# Questions for a nanobody on a sugar nucleotide-binding protein

## The starting design

What is being bound, and how does the binder sit before anything is changed? The target is a sugar nucleotide-binding protein from Gammaproteobacteria, possibly one domain of it. The binder is a nanobody of 117 residues. Structures and outcomes alike are computed, not measured: each change in binding reflects how favourably a structure prediction model rates that variant's interface.

Target sequence: ADRNRSHWSTSKTPSYTKSVSWQHHHAGKGNNFAKTMLRLAKEREELAVINDQFGAPTGAELLADCTAHAIRVALKKPEVAGLYHLVASGTTTWHDYAALVFEEARKAGINLALNKLNAVPTTAYPTPARRPHNSRLNTEKFQQNFALVLPDWQVGVKRMLNELFTTTAI

Starting nanobody sequence: QVQLVESGGGLVQSGDSLRLSCTASGRDLGNYIMGWYRQAPGKRRELVADIQFPGTIMYADSVKGRFTISRDNTKDTVYLQMNSLKPEDTAVYYCNALDIFYDEDYWGKGTQVTVSS

This is the structural model for those sequences.
Amino acid sequence: ADRNRSHWSTSKTPSYTKSVSWQHHHAGKGNNFAKTMLRLAKEREELAVINDQFGAPTGAELLADCTAHAIRVALKKPEVAGLYHLVASGTTTWHDYAALVFEEARKAGINLALNKLNAVPTTAYPTPARRPHNSRLNTEKFQQNFALVLPDWQVGVKRMLNELFTTTAI
Amino acid sequence: QVQLVESGGGLVQSGDSLRLSCTASGRDLGNYIMGWYRQAPGKRRELVADIQFPGTIMYADSVKGRFTISRDNTKDTVYLQMNSLKPEDTAVYYCNALDIFYDEDYWGKGTQVTVSS
Repeated sequence: ADRNRSHWSTSKTPSYTKSVSWQHHHAGKGNNFAKTMLRLAKEREELAVINDQFGAPTGAELLADCTAHAIRVALKKPEVAGLYHLVASGTTTWHDYAALVFEEARKAGINLALNKLNAVPTTAYPTPARRPHNSRLNTEKFQQNFALVLPDWQVGVKRMLNELFTTTAI
Repeated sequence: QVQLVESGGGLVQSGDSLRLSCTASGRDLGNYIMGWYRQAPGKRRELVADIQFPGTIMYADSVKGRFTISRDNTKDTVYLQMNSLKPEDTAVYYCNALDIFYDEDYWGKGTQVTVSS
């Protein structure tokens, strides 16, 4: 077949109905964690965020671009067909992701009321066993077979934030 | 789907106390910010108090020292103890749950609190 599978596995998102997702959309679309953090930080002096769940925030645009490239390569080289993991490089937590969001907002001149960002463990929540502690994925197979270097997660997040700060998007 | 049900409202006299309860169903809301908002006739809905984790609580200035928010995660219930009630506290009180990961709010249908002088 000229197509491996119709999907990518980007993370081990929880199976409960309120899935935690490390993906982020274009700044002008939909909800995402960064938008939530910014909205809360404008009105709150203190916020608590989980610091023992690990993953790599990954932009939808990166996934789309890499998928399109992978399809083109696979049409020429059918031997690369298979299942792959595709996420941005590096690792972070929700807490450290939020910290980066606030750092970039302050650099952009946005006033935040927030002055205390507390790190909390997953065990502060009632159902800690149902959360993926580790959504880190090995992307070496993808990068080698498709001759790509995946950017660090900070690159995609900073780009998304810059777009958010320079638009009237909510 | 999250559903929030408020109870405990009523008609009281100035200086009285009331305790509002909000019970959540449908989901484990441990990672949500739970809170109370109120809306008086002709006014915008305003935050009264919210609570995220133990020790992370915010109160509106108008209720500090009189109202206390608390949360029982084992019952998926948030409480608002309202002491020293004033006629200015008359409003419909709404329970709110916010999912910090997806910027999603859930609202109860509200409970009327009326404080007569």

Residues are numbered sequentially along each chain shown, so the nanobody numbers may differ from antibody schemes.

All three binder loops touch the target. In CDR1, Asp28 rests on the target's Thr127 and Asn31 on its Tyr125, while Arg27 lies near target Arg130, a residue of like charge. In CDR2, Asp50 forms a salt bridge with target Arg44, Gln52 hydrogen-bonds to the backbone of target Ala48, and Phe53 packs around Ala48, Ala124 and Tyr125. CDR3 brings greasy residues, including Ile100 and Phe101, to target residues such as Met37, Phe33 and Trp94. Its Asp103 and Asp105 both form salt bridges with target Arg39.

## Gln52Asn

How is the thermodynamic favourability of binding affected by Gln52Asn, in CDR2? It is predicted to go down, plainly, so the starting sequence remains the working design.

Gln52 uses its side chain to hydrogen-bond to the backbone of target Ala48, and also packs against that residue. With Asn52 the modelled pose is too uncertain to say which contacts survive. Asparagine carries the same amide group on a shorter side chain, so it may not reach as well; that is an inference.

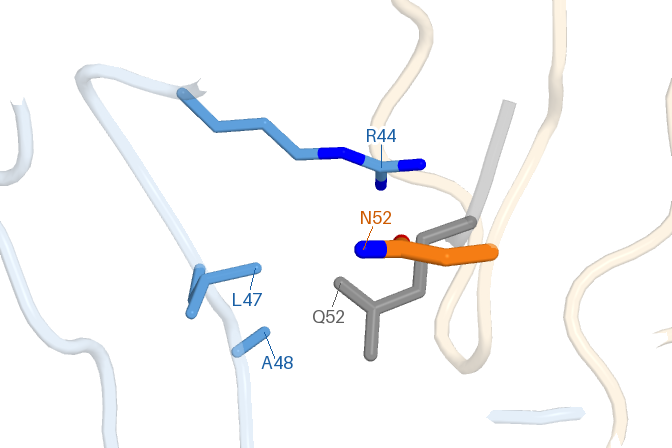
Close-up of Gln52Asn, with the old side chain in gray, the new one in orange, and target residues Arg44, Leu47 and Ala48 in blue. The close-ups each come from a single predicted structure, whose polar contacts are dashed; a bond that most other predictions lack is treated as absent in the text.

## Asp103Leu

Does the binder bind the target better with Asp103Leu, in CDR3? Yes, plainly better by prediction, and Leu103 enters the working design.

Asp103 forms a salt bridge with target Arg39, makes a backbone hydrogen bond to Thr36, and packs on Asn31 and Thr36. Leu103 gives up the charge and those polar links, settling against target Asn31, Asn32 and Phe33. Nearby, the binder's Ile100 gains contact with Phe33 and its Phe101 with Ile50. A likely reason for the gain is that a greasy side chain suits the surface around Phe33 better than a charged one.

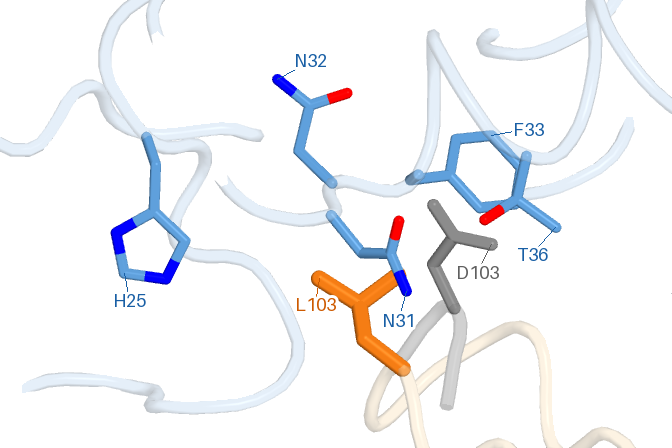
Close-up of Asp103Leu, with the old binder laid onto the new pose and target residues His25, Asn31, Asn32, Phe33 and Thr36 drawn.

## Phe101Leu

Characterise the binding outcome of Phe101Leu, also in CDR3. Binding is predicted to be essentially unchanged, and the working design keeps Phe101.

Phe101 packs on target Phe33, Ile50 and Trp94. Leu101 keeps Trp94 and adds Arg131, but loses the other two, and the neighbouring Ile100 also loses Phe33. The side chain remains greasy, which may be why the lost ring costs so little here.

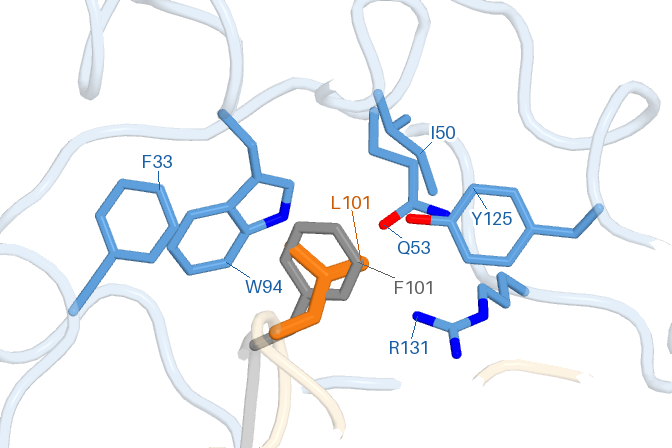
Close-up of Phe101Leu, with target residues Phe33, Ile50, Gln53, Trp94, Tyr125 and Arg131 drawn.

## Gly30Thr

Should I expect Gly30Thr, in CDR1, to leave binding to the target intact, or change it? Leave it intact, according to the prediction; Gly30 stays in the working design.

Gly30 has no side chain to offer and only grazes target Tyr125, Pro126 and Thr127. Thr30 does pack on Pro126, and the binder's Asn31 gains a hydrogen bond to the backbone of Thr127 while losing its contact with Arg131. The contacts alone don't show why these changes bring no net gain.

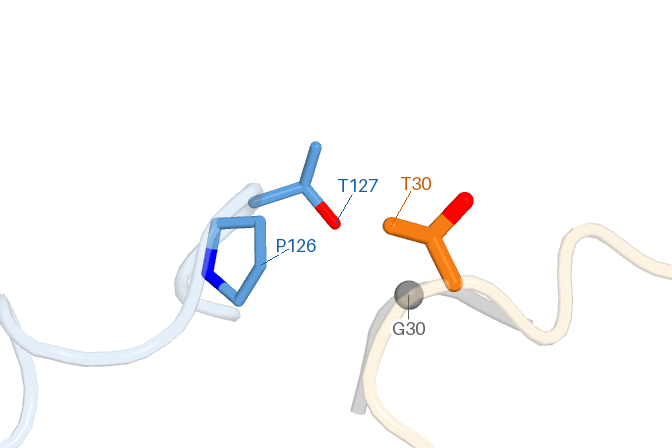
Close-up of Gly30Thr, with the old binder laid onto the new pose and target residues Pro126 and Thr127 drawn.

## Phe101Tyr

Quick sanity check on Phe101Tyr: gain, loss, or wash? Gain, and a large one by prediction. Tyr101 joins Leu103 in the working design.

Phe101 packs on target Phe33, Ile50 and Trp94. Tyr101 keeps all three, adds Val49, and its side chain hydrogen-bonds both to the backbone of Ile50 and to Tyr125. Some contacts fade elsewhere, among them Ile100 on Phe33. The probable advantage is the hydroxyl group, which adds polar partners while the aromatic ring keeps its greasy ones.

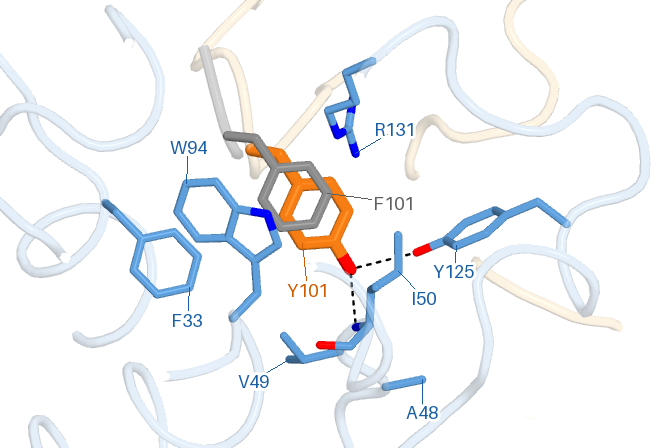
Close-up of Phe101Tyr, with target residues Phe33, Ala48, Val49, Ile50, Trp94, Tyr125 and Arg131 drawn.

## Asp105Glu

How is the thermodynamic favourability of binding affected by Asp105Glu, towards the end of CDR3? It is predicted to go up, plainly, and Glu105 is carried forward with Tyr101 and Leu103.

In the working design Asp105 has no lasting contact with the target. Glu105 forms a salt bridge with target Arg39. Glutamate has the same negative charge on a longer side chain, so extra reach is a reasonable explanation. Two hydrogen bonds also appear elsewhere, from the binder's Asn31 to the backbone of Thr127 and from its Tyr37 to Glu43, and may contribute.

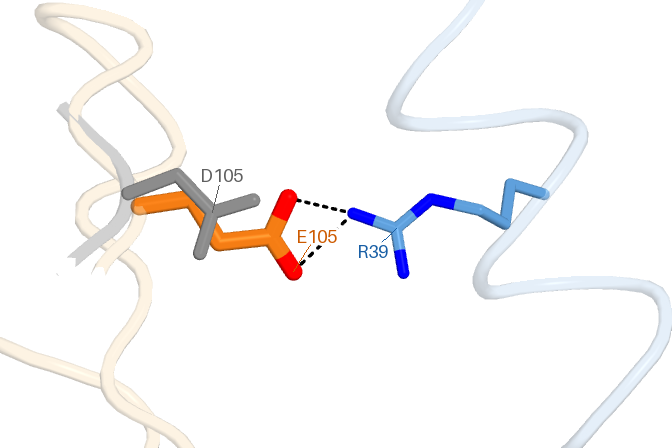
Close-up of Asp105Glu, with target residue Arg39 drawn.

## Gly55His

Does the binder bind the target better with Gly55His, in CDR2? No, about the same by prediction, so Gly55 stays.

Gly55 merely brushes target Glu46, and His55 finds no stable contact at all. A larger, more polar side chain that meets nothing would be expected to matter little, which fits the result.

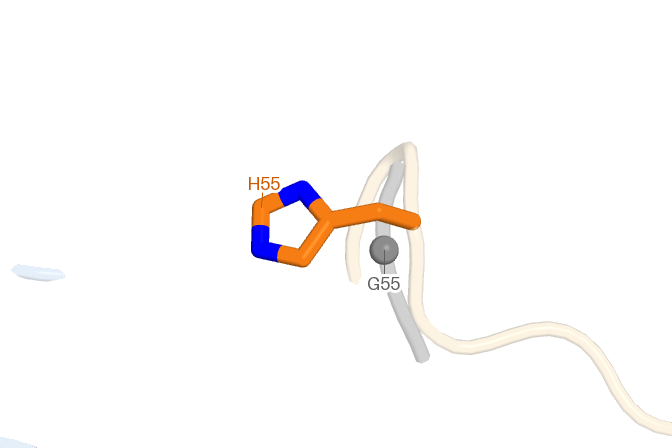
Close-up of Gly55His, where no target residue is close enough to be drawn.

## Gln52Gly

Characterise the binding outcome of Gln52Gly, a second substitution at this CDR2 position. Binding is predicted to be plainly impaired, and the working design retains Gln52.

Gly52 has no side chain, so both the hydrogen bond to the backbone of target Ala48 and the packing on that residue vanish. Nearby, the binder's Phe53 lets go of Ala48 and Thr56 of Glu46, though Pro54 gains Val120 and Ile100 gains Thr36. The missing amide side chain is the likeliest cause.

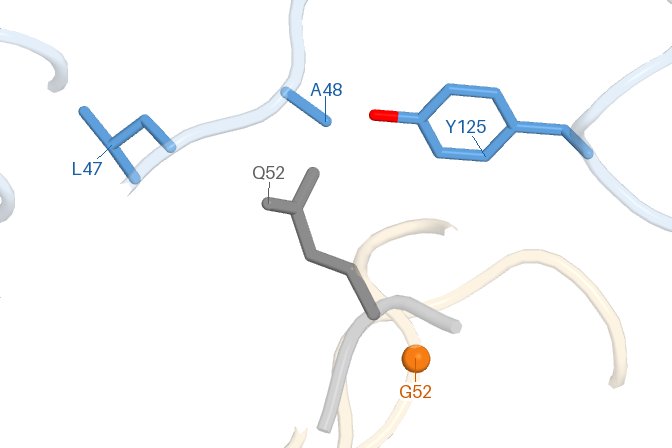
Close-up of Gln52Gly, with target residues Leu47, Ala48 and Tyr125 drawn.

## Leu103Val

Should I expect Leu103Val, in CDR3, to leave binding to the target intact, or change it? Leave it intact, the prediction says, and Leu103 remains.

Leu103 packs on target Asn32 and Phe33; Val103 packs on Asn31 and Asn32 instead. The binder's Leu98 and Ile100 both pick up Thr36. Valine is smaller but still greasy, which may be enough at this spot.

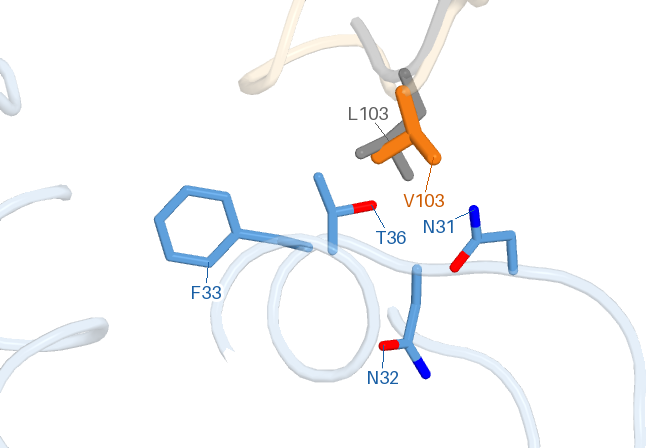
Close-up of Leu103Val, with target residues Asn31, Asn32, Phe33 and Thr36 drawn.

## Leu98Trp

Quick sanity check on Leu98Trp, near the start of CDR3: gain, loss, or wash? Loss, and a large one by prediction. The working design keeps Leu98.

Leu98 packs on target Leu40. Trp98 touches more, reaching Thr36, Arg39 and Leu40, so its own contacts don't explain the drop. The losses are elsewhere: Asn31 no longer hydrogen-bonds to the backbone of Thr127, Tyr37 loses its hydrogen bond to Glu43, and Tyr101 no longer packs on Tyr125. The bulk of tryptophan may disturb its neighbours, though this is only an inference.

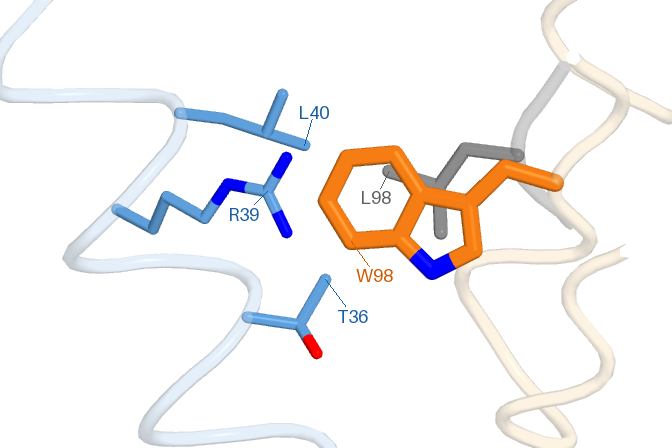
Close-up of Leu98Trp, with target residues Thr36, Arg39 and Leu40 drawn.

## Tyr102Ile

How is the thermodynamic favourability of binding affected by Tyr102Ile, in CDR3? It is predicted to be unaffected, and Tyr102 stays.

Tyr102 packs on target Ser21 and Arg131. Ile102 loses that packing but makes a hydrogen bond to Ser21 through its backbone. One modest set of contacts replaces another, which may be why the balance holds.

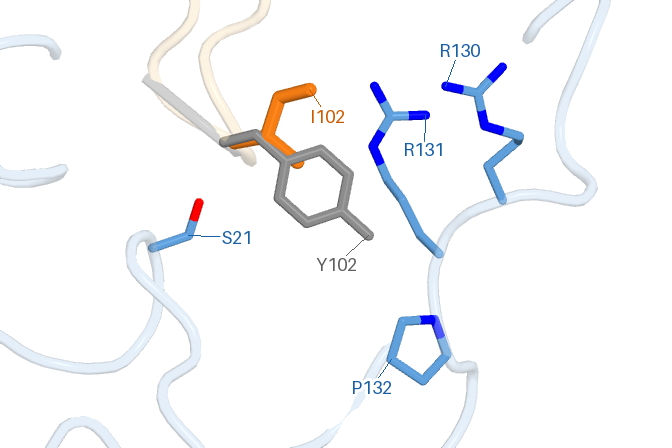
Close-up of Tyr102Ile, with target residues Ser21, Arg130, Arg131 and Pro132 drawn.

## Tyr101Phe

Does the binder bind the target better with Tyr101Phe, which restores the original CDR3 residue? No, far worse by prediction, so Tyr101 stays.

Tyr101 packs on target Phe33, Val49, Ile50, Trp94, Tyr125 and Arg131, and hydrogen-bonds to the backbone of Ile50 and to Tyr125. Phe101 keeps most of the packing but loses Tyr125 and both hydrogen bonds. Since only the hydroxyl is removed, its polar links probably account for much of the difference.

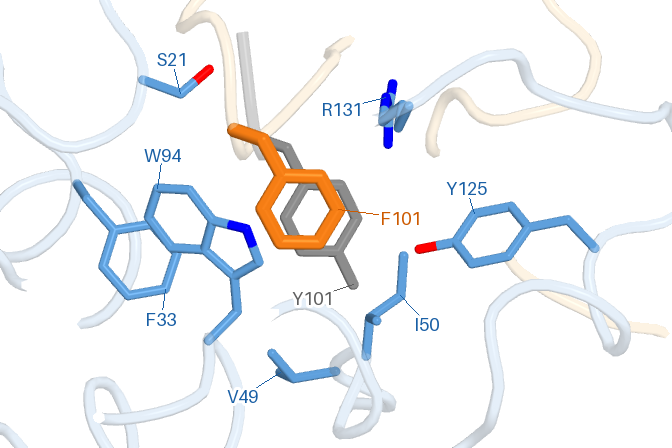
Close-up of Tyr101Phe, with target residues Ser21, Phe33, Val49, Ile50, Trp94, Tyr125 and Arg131 drawn.

## Asn31Tyr

Characterise the binding outcome of Asn31Tyr, in CDR1. Binding is predicted to be about the same, and Asn31 is kept.

Asn31 packs on target Tyr125, Thr127 and Arg131, with hydrogen bonds to both the backbone and the side chain of Thr127. Tyr31 keeps only Tyr125 and Arg131. The binder's Asp28 gains Thr127 and its Asn73 gains Pro126, while Tyr37 loses Glu43. The new packing nearby may offset the lost hydrogen bonds.

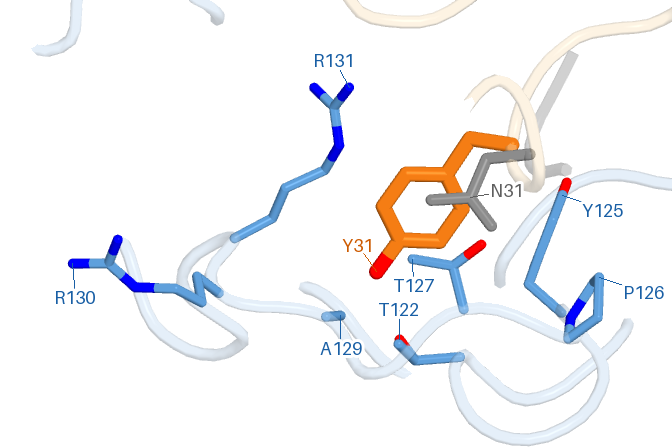
Close-up of Asn31Tyr, with target residues Thr122, Tyr125, Pro126, Thr127, Ala129, Arg130 and Arg131 drawn.

## Asp28Glu

Should I expect Asp28Glu, in CDR1, to leave binding to the target intact, or change it? Leave it intact, by prediction; Asp28 stays.

Both the aspartate and the longer glutamate make only glancing contact with target Thr127. The charge is the same and little is touched, in keeping with the flat result, even though Tyr37 loses its hydrogen bond to Glu43.

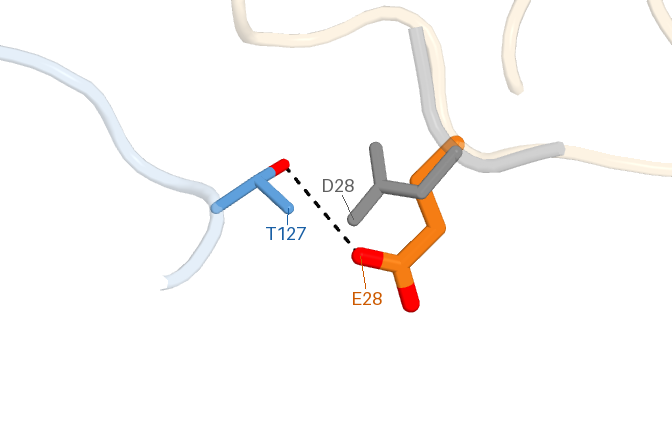
Close-up of Asp28Glu, with target residue Thr127 drawn.

## Gly30His

Quick sanity check on Gly30His, back in CDR1: gain, loss, or wash? Wash, by prediction, and Gly30 remains.

Gly30 barely meets target Pro126, whereas His30 packs on it. As with threonine here, that added contact brings no predicted benefit, and the contacts don't say why.

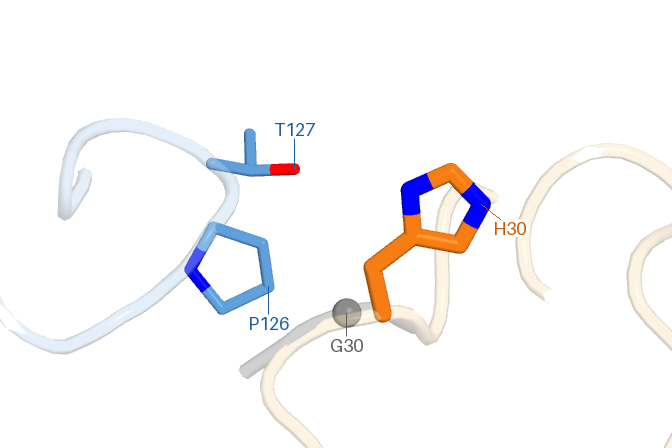
Close-up of Gly30His, with target residues Pro126 and Thr127 drawn.

## The final design

Which design comes out best? It is the working design carrying Phe101Tyr, Asp103Leu and Asp105Glu, all in CDR3. Its predicted binding is far better than the starting design's, and its modelled interface is confident.

Final nanobody sequence: QVQLVESGGGLVQSGDSLRLSCTASGRDLGNYIMGWYRQAPGKRRELVADIQFPGTIMYADSVKGRFTISRDNTKDTVYLQMNSLKPEDTAVYYCNALDIYYLEEYWGKGTQVTVSS

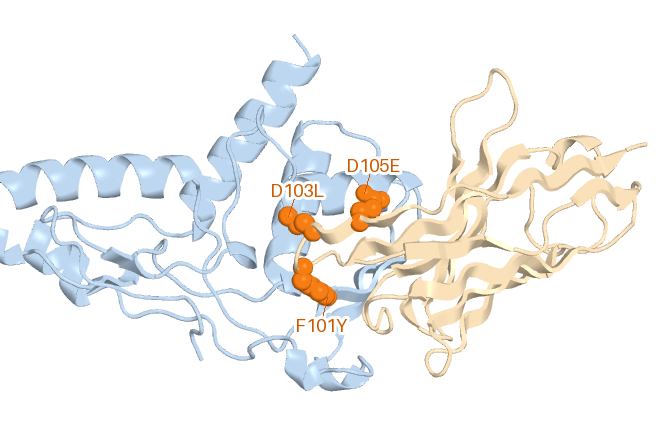
The whole final complex, with the target in pale blue, the binder in pale orange, and the side chains that differ from the start as orange spheres.

## What this target wants from a binder

Which positions carry the interface, and what does each need? The predictions favor tyrosine at binder position 101, where an aromatic ring meets target Phe33, Ile50 and Trp94 and a hydroxyl finds hydrogen bonds at Ile50 and Tyr125. Position 52 favors glutamine, since both the shorter asparagine and the bare glycine are predicted to be worse. Position 103 favors a greasy side chain beside Asn32, with leucine and valine about equal and aspartate worse than leucine. At position 105, glutamate is favored over aspartate, probably for its salt bridge with target Arg39.

What should be avoided? Tryptophan at position 98 is the clearest warning: more contact at one residue can accompany a worse predicted interface overall. Removing the hydroxyl at position 101 is another.

Where is there freedom? Positions 28, 30, 31, 55 and 102 tolerate the substitutions tried, with little predicted effect. Asp50, which pairs with target Arg44, and Asp99, which pairs with Arg131 in the final model, look sensible to keep, but neither has been tested by substitution.